The target was Si:ch211-114l13.9, from Cyprininae.

Target sequence: MATTEIAILDALKELLEKELKDFKWHLSNGGTQYSSIPRGTLESADRHDTVTIMVQQYRSSDAGKIAVRVLRKIDQNELADQLKIKLQEALEKGSRQCL

Starting minibinder sequence: SKAERIRRMRKRLFGEIDILMARLVAEFKAKGLPLTSDEINEGYDALEDIVDKADDEEAARREMMRKLREMRAKLLAKKLAQ

Predicted structure:
Amino acid sequence: MATTEIAILDALKELLEKELKDFKWHLSNGGTQYSSIPRGTLESADRHDTVTIMVQQYRSSDAGKIAVRVLRKIDQNELADQLKIKLQEALEKGSRQCL
Amino acid sequence: SKAERIRRMRKRLFGEIDILMARLVAEFKAKGLPLTSDEINEGYDALEDIVDKADDEEAARREMMRKLREMRAKLLAKKLAQ
Repeated sequence: MATTEIAILDALKELLEKELKDFKWHLSNGGTQYSSIPRGTLESADRHDTVTIMVQQYRSSDAGKIAVRVLRKIDQNELADQLKIKLQEALEKGSRQCL
Repeated sequence: SKAERIRRMRKRLFGEIDILMARLVAEFKAKGLPLTSDEINEGYDALEDIVDKADDEEAARREMMRKLREMRAKLLAKKLAQ
């Protein structure tokens, strides 16, 4: 699932530091829909660390969906839409190559 | 502009999905029938698809509520059959 992780990372690279802080805050305070990542784990995480932590906490496919939803929560709607398209394309490529 | 109105509409509707899904998850947890991550993702996917195709906010809300009722009924039946 390196393709999923790369797509999430590319989206996080587009965030300002303040926006990354907001993204991480929502991972720690994401409500009841998915398990929260402890704040101490994310406190000093850079963008690469954050992707690694997400896929360790969630399955890679879930990590992708969660990233899209959190980007929407921090008002990064174009990044969220772009990420969703990339993830859908990666899924379609994987299916075709199973032959 | 029209594009600006659609962007604001989508923001509101996506926010409503979060509220609706949080309530659904809490309901099933309270019943002792917690939803799995797959079931939660399926719920989000269905509602997000409605918002992605939306051009009329009121019509989209009606369809979201209809879909939520449908999903709730299916999930409850599934959980009780287990």

Every effect reported here rested on how a model rated a predicted interface, so structures and outcomes alike were computed rather than measured.

With the first substitution, A22N, the binder was predicted to hold the target more firmly. Ala22, on binder helix 1, had only grazed the target's loop residues Thr32 and Gln33. Asparagine reached far enough to lie against Gln33 and hydrogen bond to it. That gain apparently outweighed the loss of a hydrogen bond from binder Asp18 and two salt bridges from binder Glu48, and this design became the incumbent.

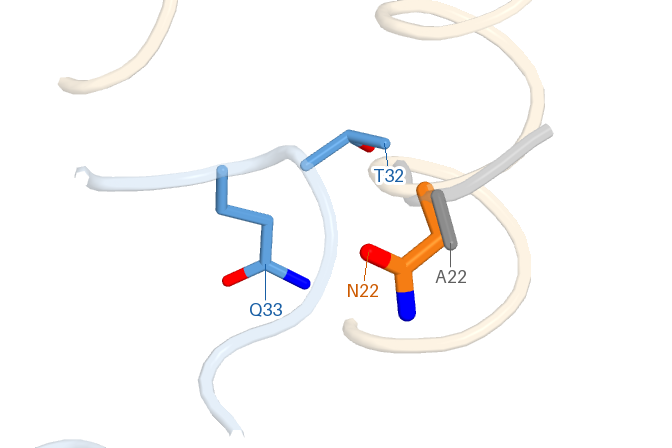
A22N beside target Thr32 and Gln33, with the old side chain in gray, the new one in orange and target residues in blue. Throughout, dashed lines are the polar contacts of just the one model drawn; the description keeps to bonds found in a majority of the models.

Following F14K, the binder was expected to bind far less tightly. Phe14, on helix 1, had rested against target Arg72, whereas the lysine variant could not be placed reliably on the target. An aromatic ring is a good partner for arginine, and replacing it with a positive charge probably turned attraction into repulsion.

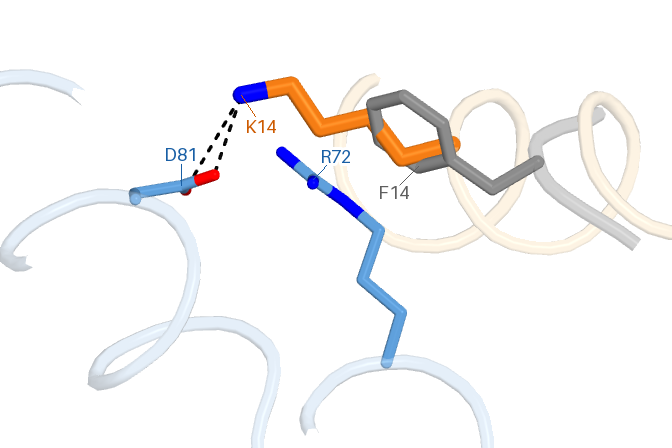
F14K with target Arg72 and Asp81.

Under S37D, predicted binding was impaired. Ser37, on binder helix 2, had hydrogen bonded to both Arg59 and Asp62 of the target, while aspartate bonded to target Ser35 instead. A hydroxyl can both donate and accept, which likely suited this oppositely charged pair better than a carboxylate did. Salt bridges gained farther along the helix did not make up the difference.

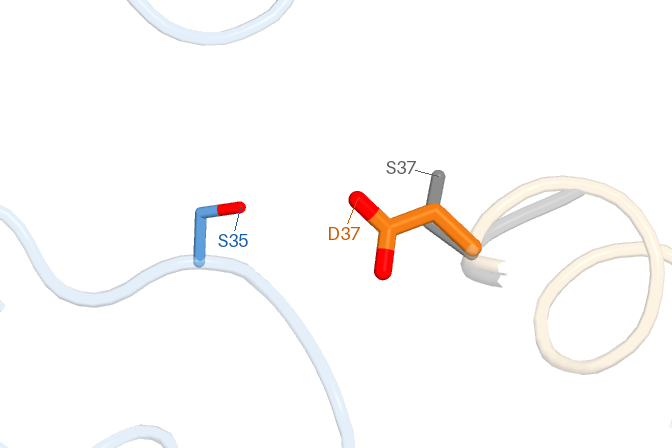
S37D near target Ser35, with the old binder laid onto the new pose.

A81S left the modelled hold on the target about as it was. Neither alanine nor serine at this helix 3 position made a lasting contact with the target. Binder Asn22 picked up hydrogen bonds to target Thr32, but without a clear benefit, and the incumbent stayed.

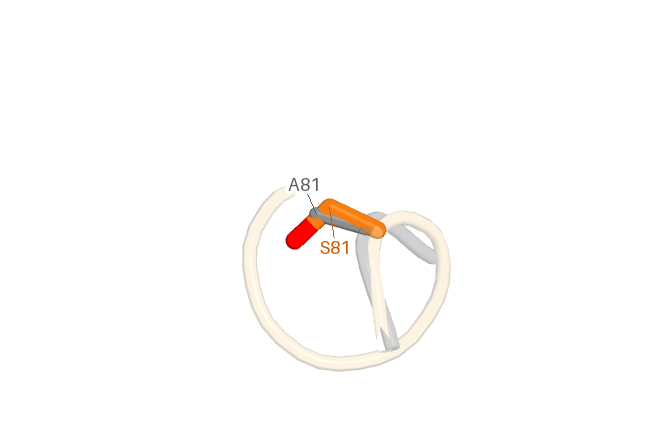
A81S, with no target residue close enough to be drawn.

With R10K, the binder held the target much less firmly in the prediction. Arg10, on helix 1, had formed a salt bridge with target Asp81 despite lying near the like charge of target Arg72. Lysine kept the charge but found no stable partner, suggesting that arginine's longer reach and broad guanidinium group mattered.

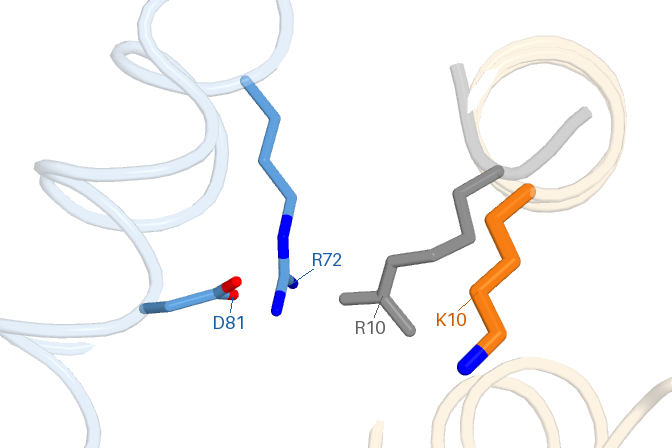
R10K with target Arg72 and Asp81.

After I40L, the binder was expected to bind less tightly. Ile40, on helix 2, had made only light contact with target Gln33 and Arg69, while leucine settled against target Tyr34. Binder Glu48 also regained a salt bridge to target Arg72. These contacts did not explain the decline.

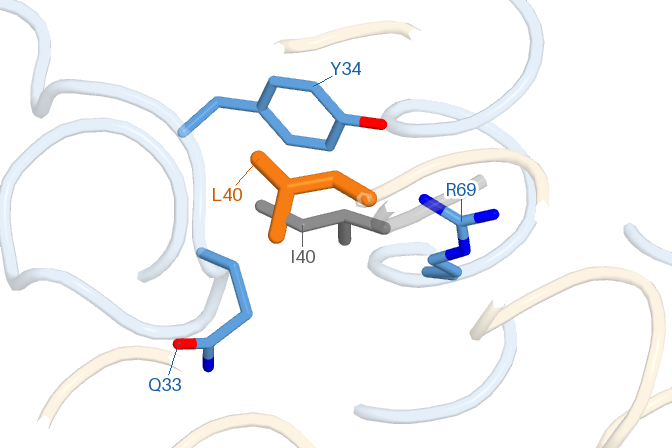
I40L among target Gln33, Tyr34 and Arg69.

Computed binding under D45L was severely impaired. Asp45, on helix 2, had paired with target Lys65 in a salt bridge, and with leucine there was no dependable model of the complex. The likely cost was offering a hydrocarbon to a positive patch that favored an acid.

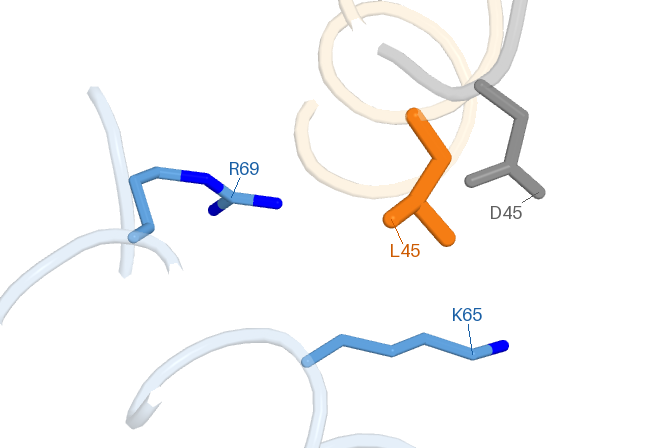
D45L with target Lys65 and Arg69.

S37H left the predicted hold looser than the incumbent's. Histidine kept serine's hydrogen bond to target Asp62 but lost the one to Arg59, and new salt bridges from binder Asp45 and Glu48 to target Arg69 did not compensate. As with aspartate, the larger residue seemed unable to serve both of serine's partners.

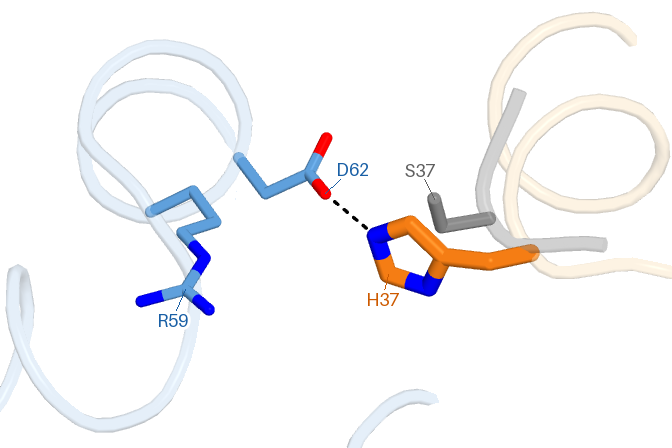
S37H with target Arg59 and Asp62.

With V25K, the modelled binder held the target less firmly. Val25, on helix 1, had leaned on target Thr32, and lysine kept that contact while adding a hydrogen bond to its backbone. However, binder Asn22 and Tyr44 lost their hydrogen bonds to target Gln33, as did binder Ser37 to target Asp62. The long, charged side chain may have unsettled this network, even though salt bridges formed elsewhere.

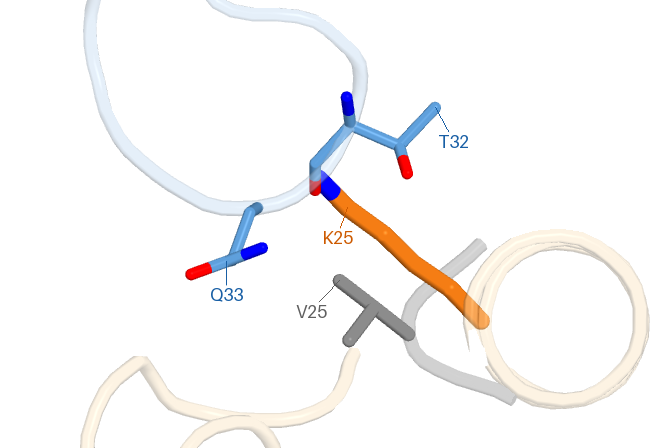
V25K beside target Thr32 and Gln33.

Following F14L, the binder was predicted to bind much less tightly. With the ring that had lain against target Arg72 gone, no trustworthy bound arrangement emerged. Since hydrophobic leucine fared poorly just as lysine had, the position appeared to need the flat aromatic face itself.

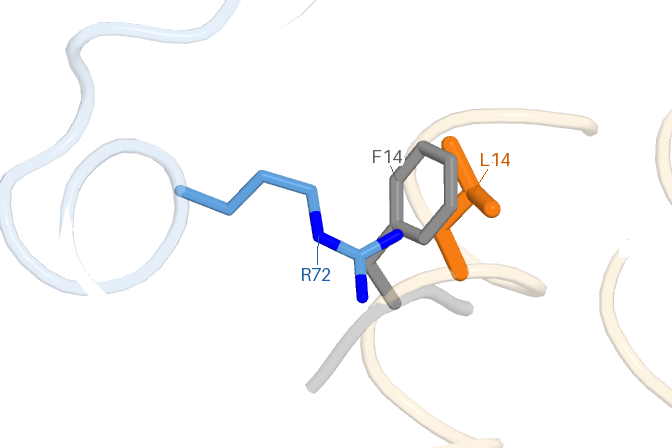
F14L beside target Arg72.

Under D18E, predicted binding was improved. Asp18, on helix 1, already had a salt bridge to target Lys73. Glutamate kept it, packed against that lysine and hydrogen bonded to target Gln33, which lost its bond to binder Asn22. The extra methylene plausibly gave the same charge a better reach. The substitution joined A22N in the incumbent.

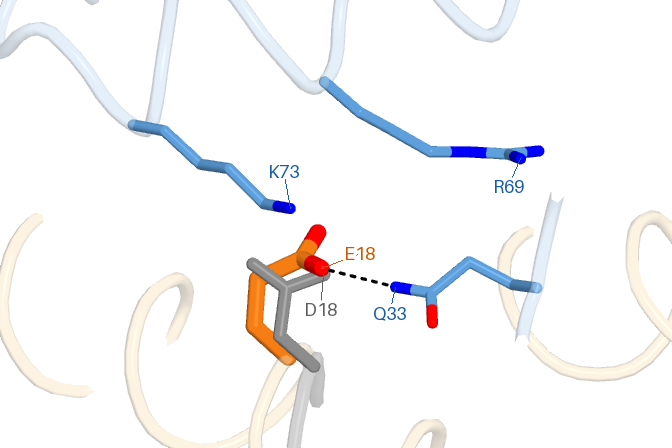
D18E with target Gln33, Arg69 and Lys73.

V25T tightened the computed hold relative to that incumbent. Valine had been nestled against target Thr32 and Gln33, and threonine preserved both contacts while adding a hydrogen bond to Thr32. The two side chains have nearly the same shape, so the hydroxyl probably came at little cost to the fit. This substitution was also carried forward.

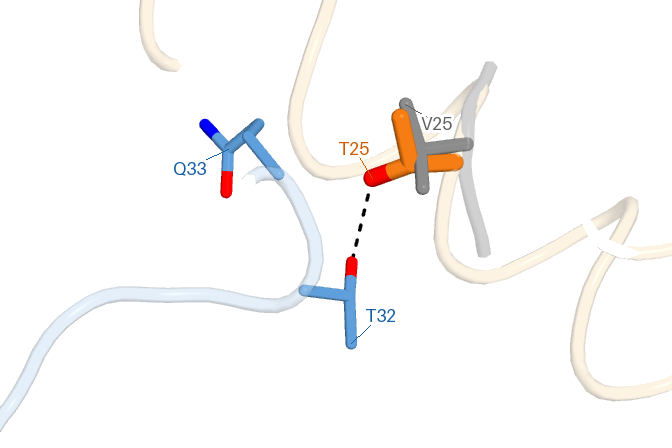
V25T beside target Thr32 and Gln33.

With Y44W, the binder was predicted to hold the target less firmly. At this helix 2 position, tryptophan reproduced tyrosine's hydrogen bond to target Gln33 and its packing against Gln33 and Arg69. Nearby, binder Asn22 regained a bond to target Gln33, while binder Thr25 lost its packing against target Thr32. The bulkier ring may have shifted the fit along the loop, though its own contacts gave no explanation.

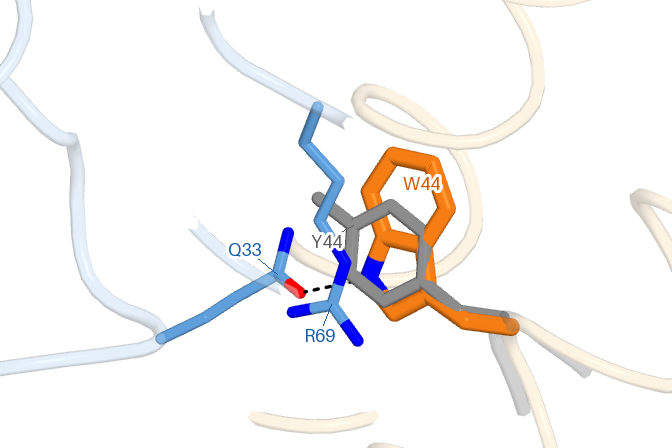
Y44W with target Gln33 and Arg69.

After K11T, the binder was expected to bind less tightly. Lys11, on helix 1, had lain against target Asp75 and formed a salt bridge with it. Threonine made a hydrogen bond to target Asn77 instead, apparently a poor exchange for a long side chain with a complementary charge.

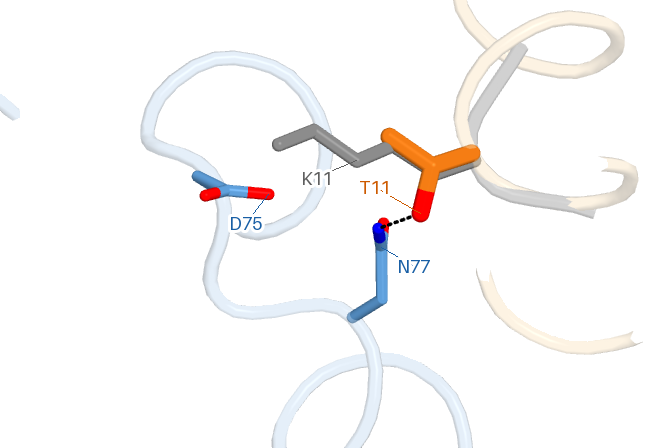
K11T with target Asp75 and Asn77.

Modelled binding under T25D was greatly impaired. Aspartate retained the hydrogen bond to target Thr32 but gave up threonine's packing against Thr32 and Gln33, and binder Asn22 lost contacts with both. Together with the lysine result, this step suggested that the loop preferred a compact, uncharged neighbor, and that a hydrogen bond alone was not enough.

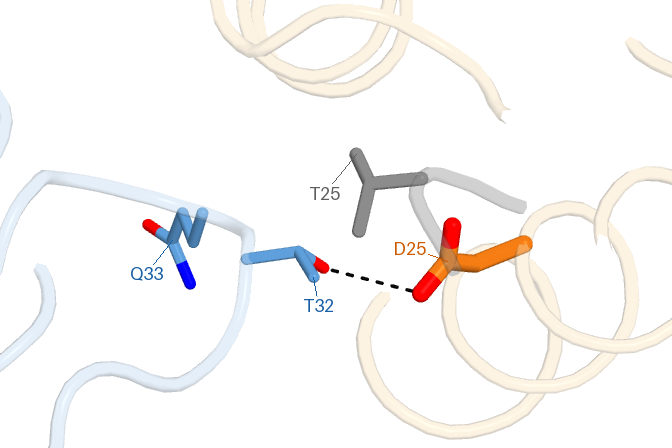
T25D beside target Thr32 and Gln33.

N41Q left the predicted hold far looser. Asn41, on helix 2, had hydrogen bonded to target Asp62 and Arg69 while resting against Lys65. Of those three partners glutamine kept only Arg69, and it reached to the backbone of target Gln33. Binder Glu18 and Asn22 also lost some contacts, although others formed. Here an extra methylene seemed to carry the amide out of a well-matched site.

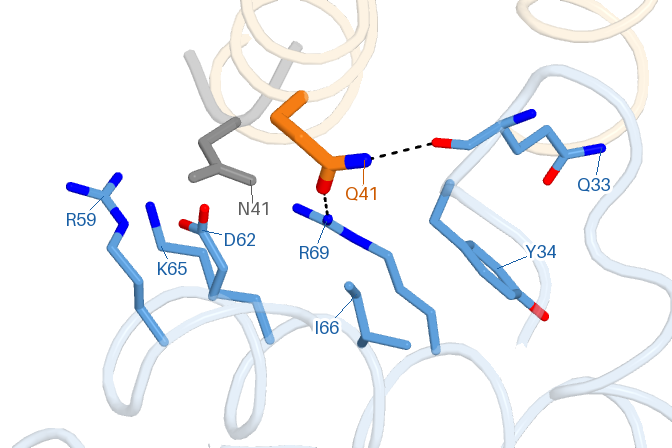
N41Q among target residues including Gln33, Asp62, Lys65 and Arg69.

With E48Q, the binder held the target far less firmly in the model. Glu48, on helix 2, had formed a salt bridge with target Lys84, whereas glutamine lay against target Arg72 and hydrogen bonded to it. Because the two side chains are similar in size, the missing negative charge was the likeliest cause.

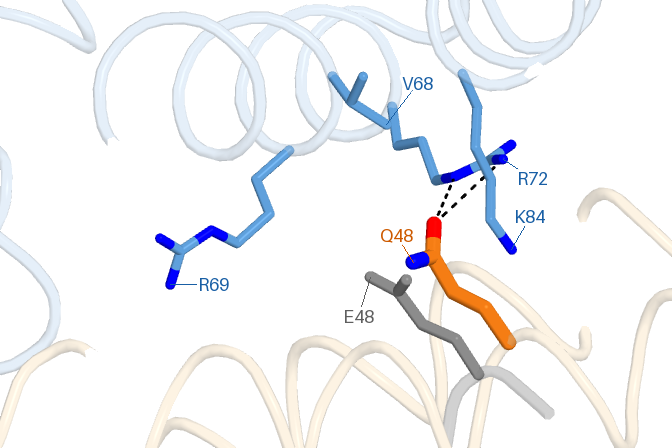
E48Q with target Val68, Arg69, Arg72 and Lys84.

Following Y44E, the binder was expected to bind much less tightly. Glutamate kept the hydrogen bond to target Gln33 and the contact with Arg69, and it joined binder Asp45 and Glu48 in new salt bridges to that arginine. Yet target Gln33 lost its packing against binder positions 22, 25 and 44, and binder Thr25 lost its bond to target Thr32. Added charge pairs apparently could not replace the fit that tyrosine supported at the loop.

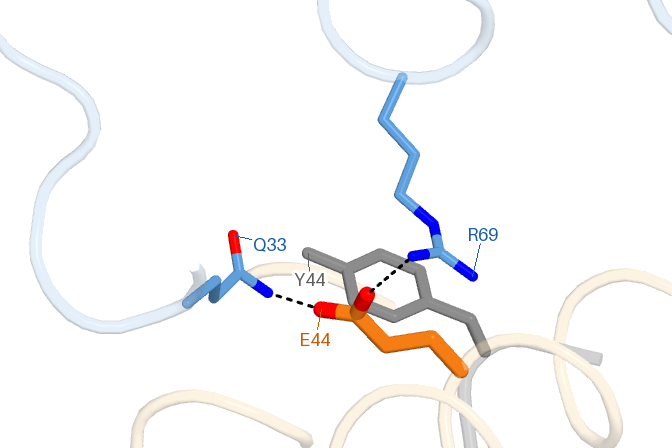
Y44E with target Gln33 and Arg69.

The best design overall was A22N+D18E+V25T. It was predicted to bind far better than the starting design, and its interface was modelled with confidence.

Final sequence: SKAERIRRMRKRLFGEIEILMNRLTAEFKAKGLPLTSDEINEGYDALEDIVDKADDEEAARREMMRKLREMRAKLLAKKLAQ

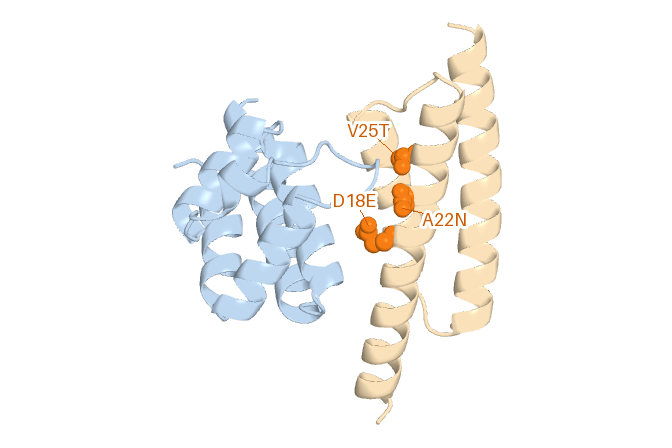
The whole final complex, with the target in pale blue, the binder in pale orange and the side chains of A22N+D18E+V25T as orange spheres.

Taken together, the predictions favored a binder that met this target with helices 1 and 2. All the gains came from modest changes on helix 1, facing target Thr32, Gln33 and Lys73: a longer acid at position 18, a small amide at 22 and a compact hydroxyl side chain at 25. Aromatic rings were preferred against the target's arginines, with binder Phe14 on Arg72 and binder Tyr44 on Arg69 as well as Gln33. Around target Asp62, the short polar binder residues Ser37 and Asn41 did best, each hydrogen bonding to two partners.

The predictions also favored complementary charges. Binder Arg10 and Lys11 faced target Asp81 and Asp75, while binder Asp45 and Glu48 faced target Lys65 and Lys84. Binder Asp38 and Asp52 added salt bridges to target Arg59 and Lys84, although neither was varied. The changes to avoid were neutralizing the tested charges, shortening Arg10 to lysine, removing either aromatic ring, enlarging positions 37, 41 or 44, swapping Ile40 for leucine, and placing a charge at 25. Extra salt bridges to target Arg69 did not rescue predicted binding when existing hydrogen bonds or packing were lost.